The target is a DUF1731 domain-containing protein from Hemiptera.

Target sequence: MGAPFDFLSDLVHKWEDASQLPGTGVRRVTVRSGVVLGRSGGMVKQLYLPFFLGMGGPVASGTQYMPWIHIRDMCELLLFAVENDHVTGVLNGVAPQVITNQEFTTAFARAMMRPAFIPLPEFVVNIMFGEERAKIMTQGQKVIPKRVLEYKFPYKYPDIISATRQVSTLFYKAPF

Starting minibinder sequence: MDDFEKLLQALSEFSVKKHHKKFLKLFLKFIEEIKKEFELDDEDKEELKELEKRAKKILKKDE

All structures and effects on binding are computed estimates, and none has been tested by experiment.

Does L8Q, in the binder's first helix, strengthen binding?

Result: No, predicted binding gets weaker, and the starting design remains the incumbent, the best so far. L8 packs against target V36 and M74, whereas the glutamine design cannot be placed reliably. A polar amide probably suits this greasy patch poorly.

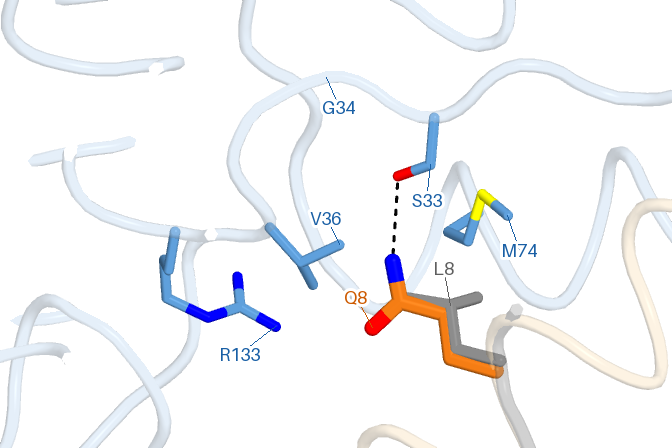
L8Q near target V36 and M74, with the old side chain gray, the new one orange and target residues blue. These views use one predicted model apiece and draw its polar contacts as dashes; a bond that most other predictions lack is treated as absent in the text.

Is the pair of binder replacements E13K and D44Y deleterious?

Result: No, it is predicted to be about neutral and is not kept. On the binder's strand, K13 rests against target T30 as E13 did. In the third helix, Y44 trades a salt bridge to target R39 and a hydrogen bond to Q166 for packing on target H70, R72, Y157 and Q166. The pose shifts, and gains and losses may cancel.

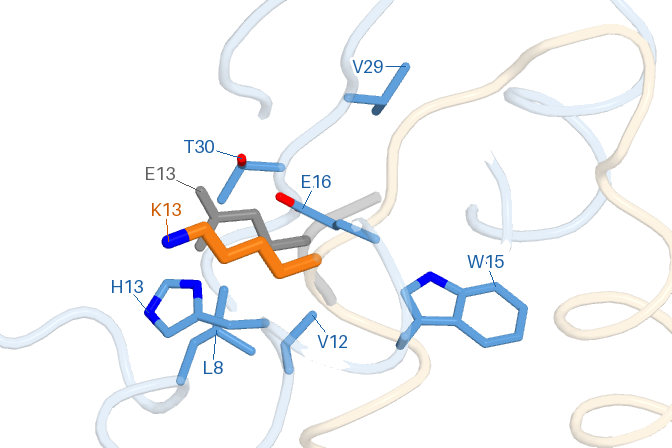
E13K with target T30, V29 and W15.

Is the effect on affinity of A55W, in the binder's third helix, positive, negative or null?

Result: Strongly negative in the prediction, so the incumbent stays. A55 only grazes target L79, and with tryptophan no dependable pose emerges. The large ring may simply have no room.

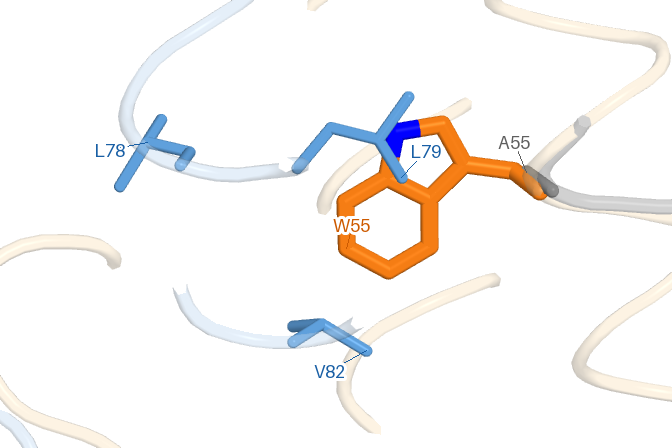
A55W beside target L78, L79 and V82.

Is the design with I31K, in its second helix, a poorer binder than the incumbent?

Result: Yes, it is predicted to be far poorer. I31 just brushes target C75, yet the lysine design finds no convincing placement. The charge may disturb a nonpolar interface or the binder's own core.

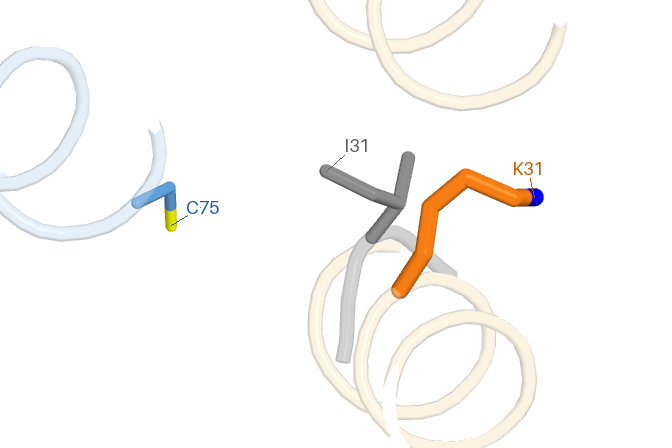
I31K next to target C75.

Does E37L, at the end of the binder's second helix, strengthen binding?

Result: No, modelled binding gets weaker, and the replacement is dropped. E37 lies against target G41 and hydrogen-bonds to the backbone of G42. Leucine's side chain cannot make that bond, which may be why the pose becomes uncertain.

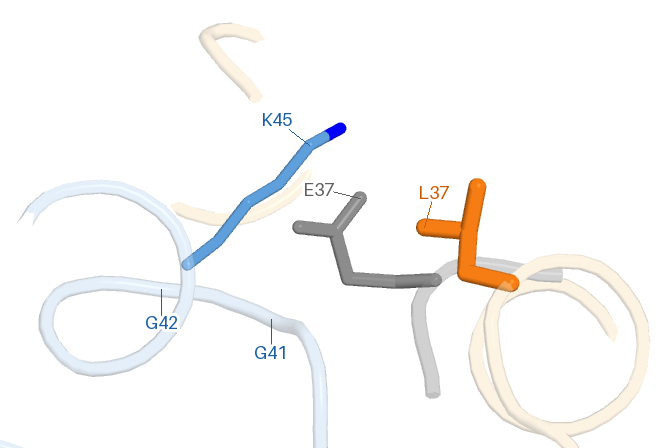
E37L overlaid on the earlier pose, with target G41, G42 and K45.

Is F30S, in the binder's second helix, deleterious?

Result: Yes, it is predicted to be highly deleterious. The F30 ring covers target C75 and L78, while the serine design has no reliable pose. A small polar residue probably leaves a hole in the hydrophobic packing.

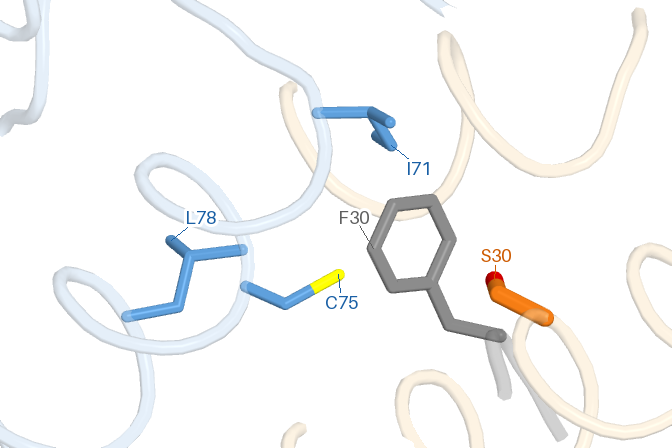
F30S overlaid on the earlier pose, with target I71, C75 and L78.

Is the combined effect of binder F27L and E37V on affinity positive, negative or null?

Result: The computed effect is strongly negative, and neither is kept. In the second helix, F27 spans target C75, L78 and L79, and E37 meets target G41 and G42. The new design cannot be confidently positioned. Leucine offers less surface and valine no side-chain hydrogen bond, but their shares of the loss cannot be separated.

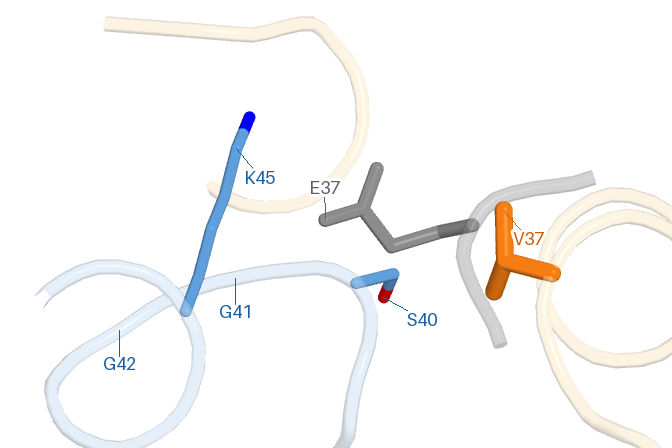
E37V near target S40, G41, G42 and K45.

Is the design with F14I and F23I a poorer binder than the incumbent?

Result: Yes, it is expected to be poorer. Binder F14 packs on target V29 and pairs with its backbone, while F23, in the second helix, contacts target W15 and V82. With isoleucines, the pose is unresolved. Both sites stay hydrophobic, so shape or size may matter at one or both.

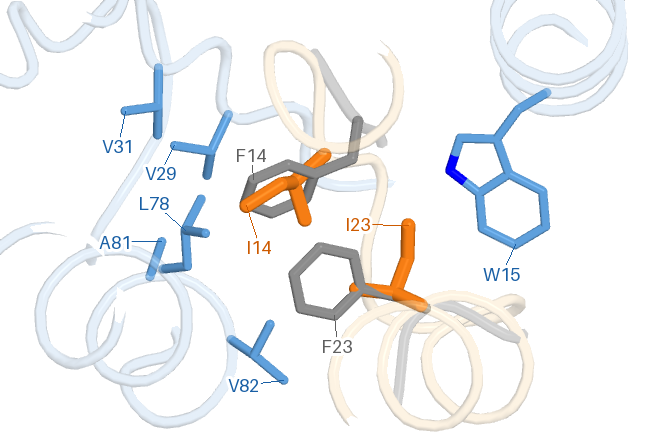
F14I and F23I among target W15, V29 and V82.

Do E47A and E50R, in the binder's third helix, strengthen binding?

Result: Yes, predicted binding is much stronger, and this design becomes the incumbent. E47 forms salt bridges with target R72 and K156; A47 simply packs on R72. E50 has no steady partner, and R50 sits near the like charge of R72. Neither change looks helpful on contacts alone.

The surroundings rearrange, however. Binder E43 now pairs with target R72, binder E39 and D41 hydrogen-bond to target S40 and Q166 respectively, and binder D41 and D44 give up their salt bridges to target R39. This network may fit better, though neither replacement can be credited individually.

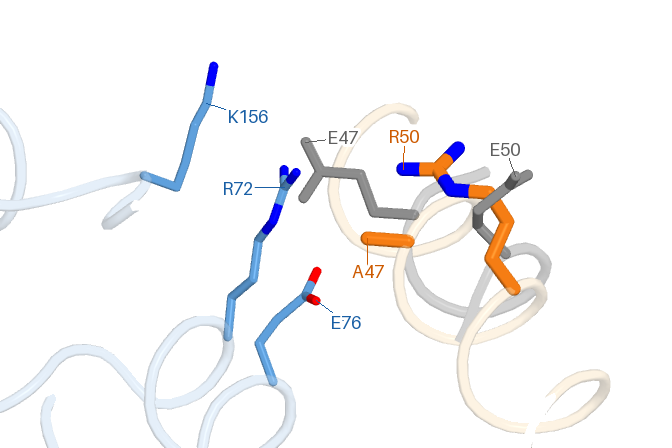
E47A and E50R with target R72, E76 and K156.

Is the binder pair L11P and K17A deleterious?

Result: Yes, it is predicted to be deleterious, so the incumbent stands. The pose shifts: position 11, in the first helix, moves from target L78 to G34 and I136, and loop position 17 from target V26 to S19. Binder S12 also loses its backbone bond to target V31. Proline may distort the approach to the strand, but its effect is not isolated.

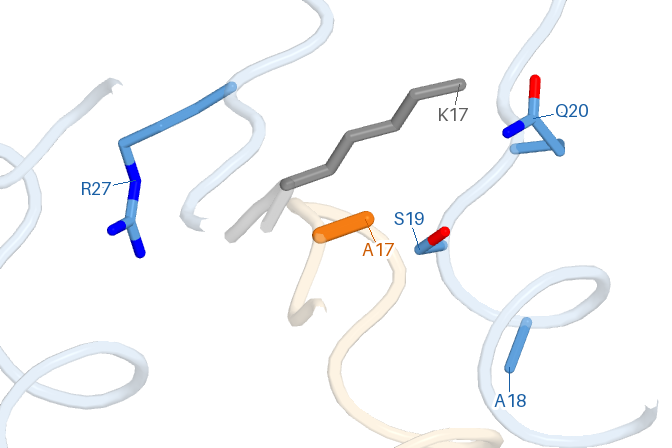
K17A near target S19 and R27, with the old binder overlaid on the new pose.

Is the effect on affinity of I34N, in the binder's second helix, positive, negative or null?

Result: Negative, by a large predicted margin. I34 packs on target I71, and the asparagine design yields no trustworthy pose. Burying an amide without hydrogen-bond partners is a likely cost.

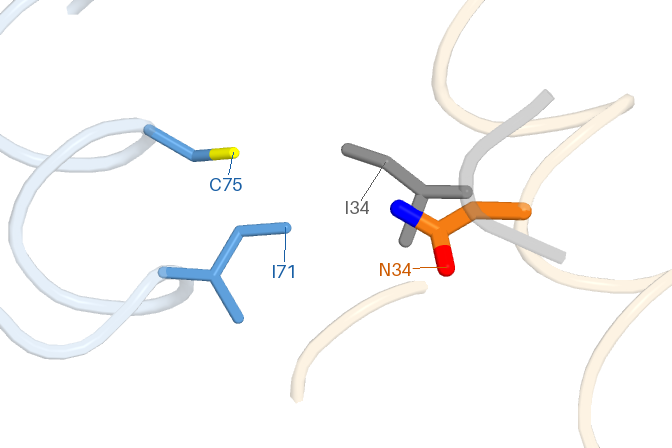
I34N beside target I71 and C75.

Is the design with F30N and R54N a poorer binder than the incumbent?

Result: Yes, far poorer in the prediction, with no settled pose. Binder F30 packs on target C75 and L78. R54, in the third helix, forms salt bridges with target E76 and E83 and leans on L79. Asparagine supplies neither ring nor charge. The loss echoes F30S, so the part played by R54N is unclear.

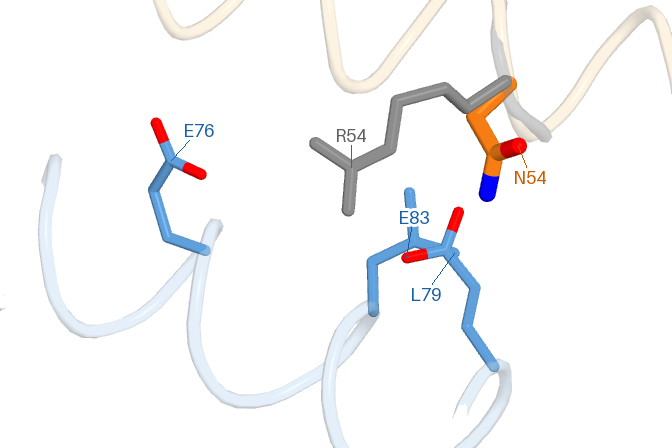
R54N overlaid on the earlier pose, with target E76, L79 and E83.

Do binder replacements L11Y and R54Y strengthen binding?

Result: No, computed binding gets much weaker, and the design cannot be placed with confidence. Tyrosine may crowd the spot where binder L11 meets target L78, and it lacks the charge that pairs R54 with target E76 and E83. Either or both could be responsible.

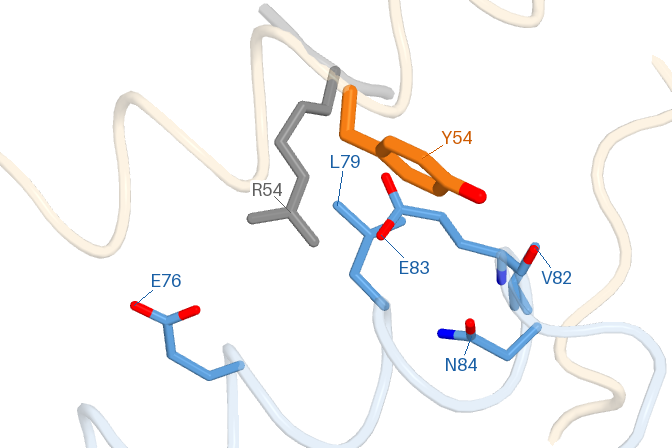
R54Y overlaid on the earlier pose, with target E76, L79 and E83.

Is D44I, in the binder's third helix, deleterious?

Result: No, it is predicted to be roughly neutral and is not adopted. In the incumbent, D44 makes a salt bridge with target R72 and a hydrogen bond to Y157. I44 instead packs on both and on Q166, while binder D41 regains its salt bridge to target R39. As with tyrosine earlier, packing seems able to stand in for polar bonds here.

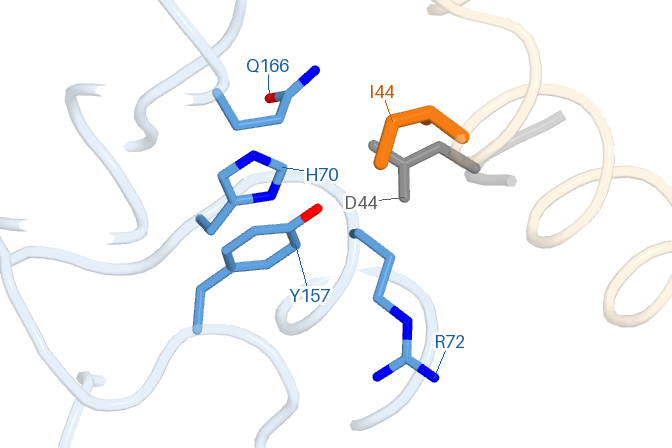
D44I with target H70, R72, Y157 and Q166.

Is the effect on affinity of H20M, in the binder's second helix, positive, negative or null?

Result: About null in the model, so the incumbent stays. H20 has no lasting target contact, whereas M20 reaches target V82. Lost bonds between binder E39 and target S40, and between binder R54 and target E76, may offset that gain.

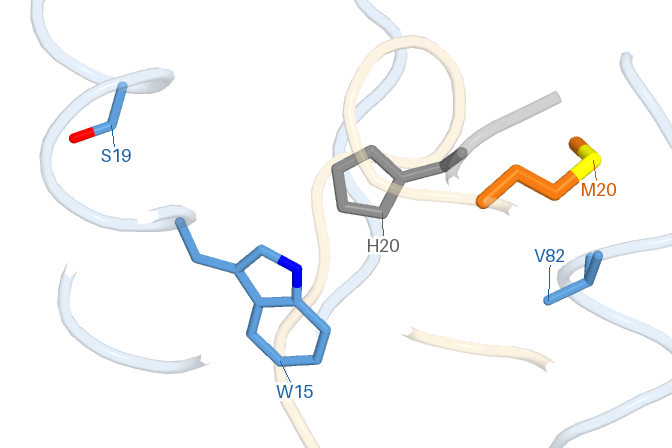
H20M near target W15, S19 and V82.

Is the H20K design a poorer binder than the incumbent?

Result: No, it is predicted to be a better binder and becomes the incumbent, retaining E47A and E50R. Unlike histidine, binder K20 packs on target V82. Methionine does too, so that contact alone does not explain the gain. Lysine may help by providing it without the losses elsewhere, its charged tip free to remain in water.

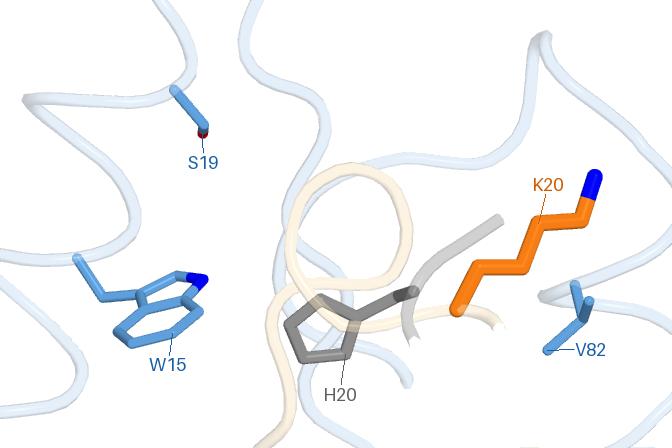
H20K near target W15, S19 and V82.

Do binder replacements L8Q and E33L strengthen binding?

Result: No, predicted binding gets weaker, and both are discarded. Binder position 8 exchanges packing on target M74 for a hydrogen bond to S33 and contact with V36. Position 33, in the binder's second helix, has no steady target partner before or after. Binder F4 and E37 lose contact with target G42 and G41 respectively, suggesting a looser fit.

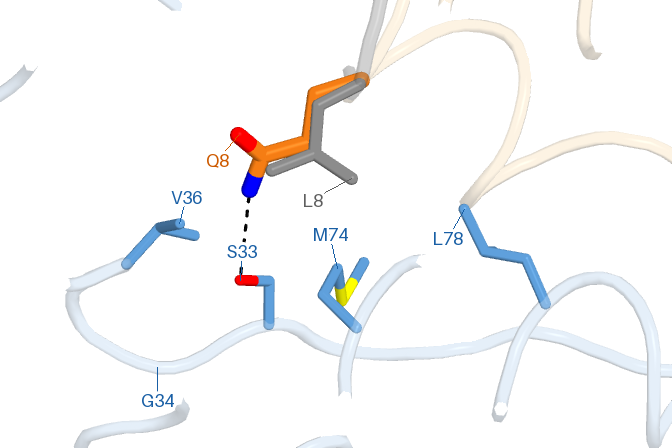
L8Q among target S33, V36 and M74.

Is L8Q alone deleterious to the current incumbent?

Result: Yes, severely so in the prediction. Binder Q8 again hydrogen-bonds to target S33 in place of packing on M74, and binder F4 again leaves target G42. The new bond apparently cannot repay the lost hydrophobic contact. The contacts do not clearly explain why the loss is smaller with E33L present.

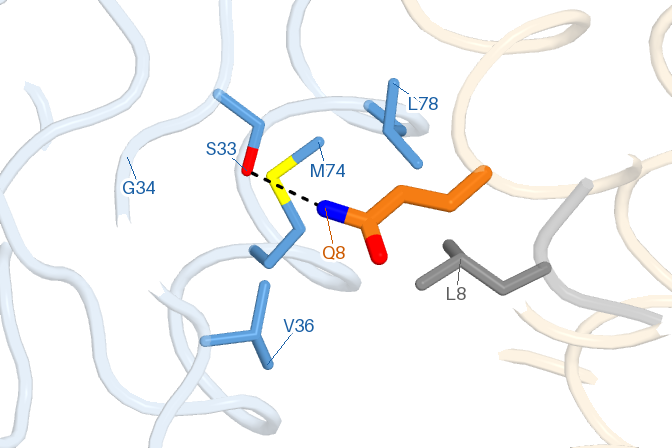
L8Q with target S33, G34 and M74.

Is the effect on affinity of L51M, in the binder's third helix, positive, negative or null?

Result: Essentially null as computed, and it is not kept. M51 packs on target C75, E76 and L79 just as leucine does, consistent with their similar size and nonpolar character.

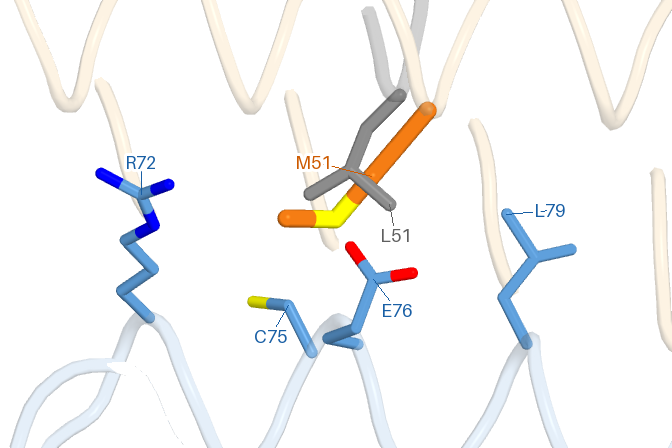
L51M against target C75, E76 and L79.

The best design overall carries H20K, E47A and E50R. It has a confidently modelled interface and is predicted to bind far better than the start.

Final sequence: MDDFEKLLQALSEFSVKKHKKKFLKLFLKFIEEIKKEFELDDEDKEALKRLEKRAKKILKKDE

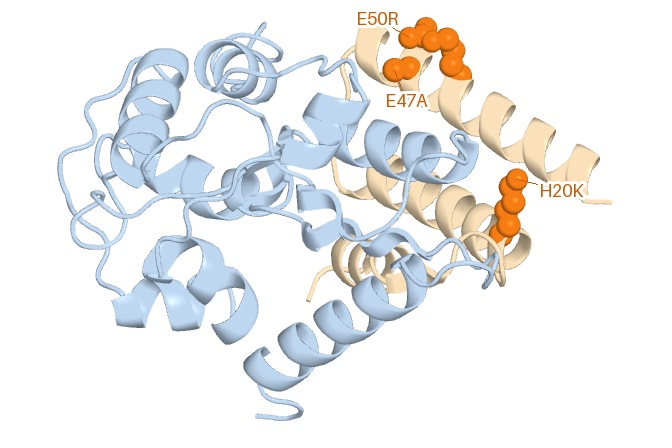
The final complex, with the target pale blue, the binder pale orange and side chains that differ from the start as orange spheres.

The predictions favor a binder that covers the target's helical patch of I71, M74, C75, L78, L79 and V82 with well-fitted hydrophobic side chains. Binder L8, F30, I31 and I34 have the clearest support, since a lone polar or charged replacement at each lowers predicted binding. Binder L11, F23 and F27 also lie on this patch but are changed only in pairs. Leucine or methionine serves at binder position 51, while 55 is better left as alanine than enlarged to tryptophan.

Around that center, the favored design bonds the backbones of binder S12 and V16 to target V31 and R27. It keeps glutamate at binder position 37 beside target G41, and R54 facing target E76 and E83, although R54 is never tested alone. It prefers lysine at binder position 20 and the A47 and R50 pair near target R72, while position 44 accepts either charge or packing. The changes to avoid are polar groups in the hydrophobic center, bulk where space looks tight and, more tentatively, proline just before the strand.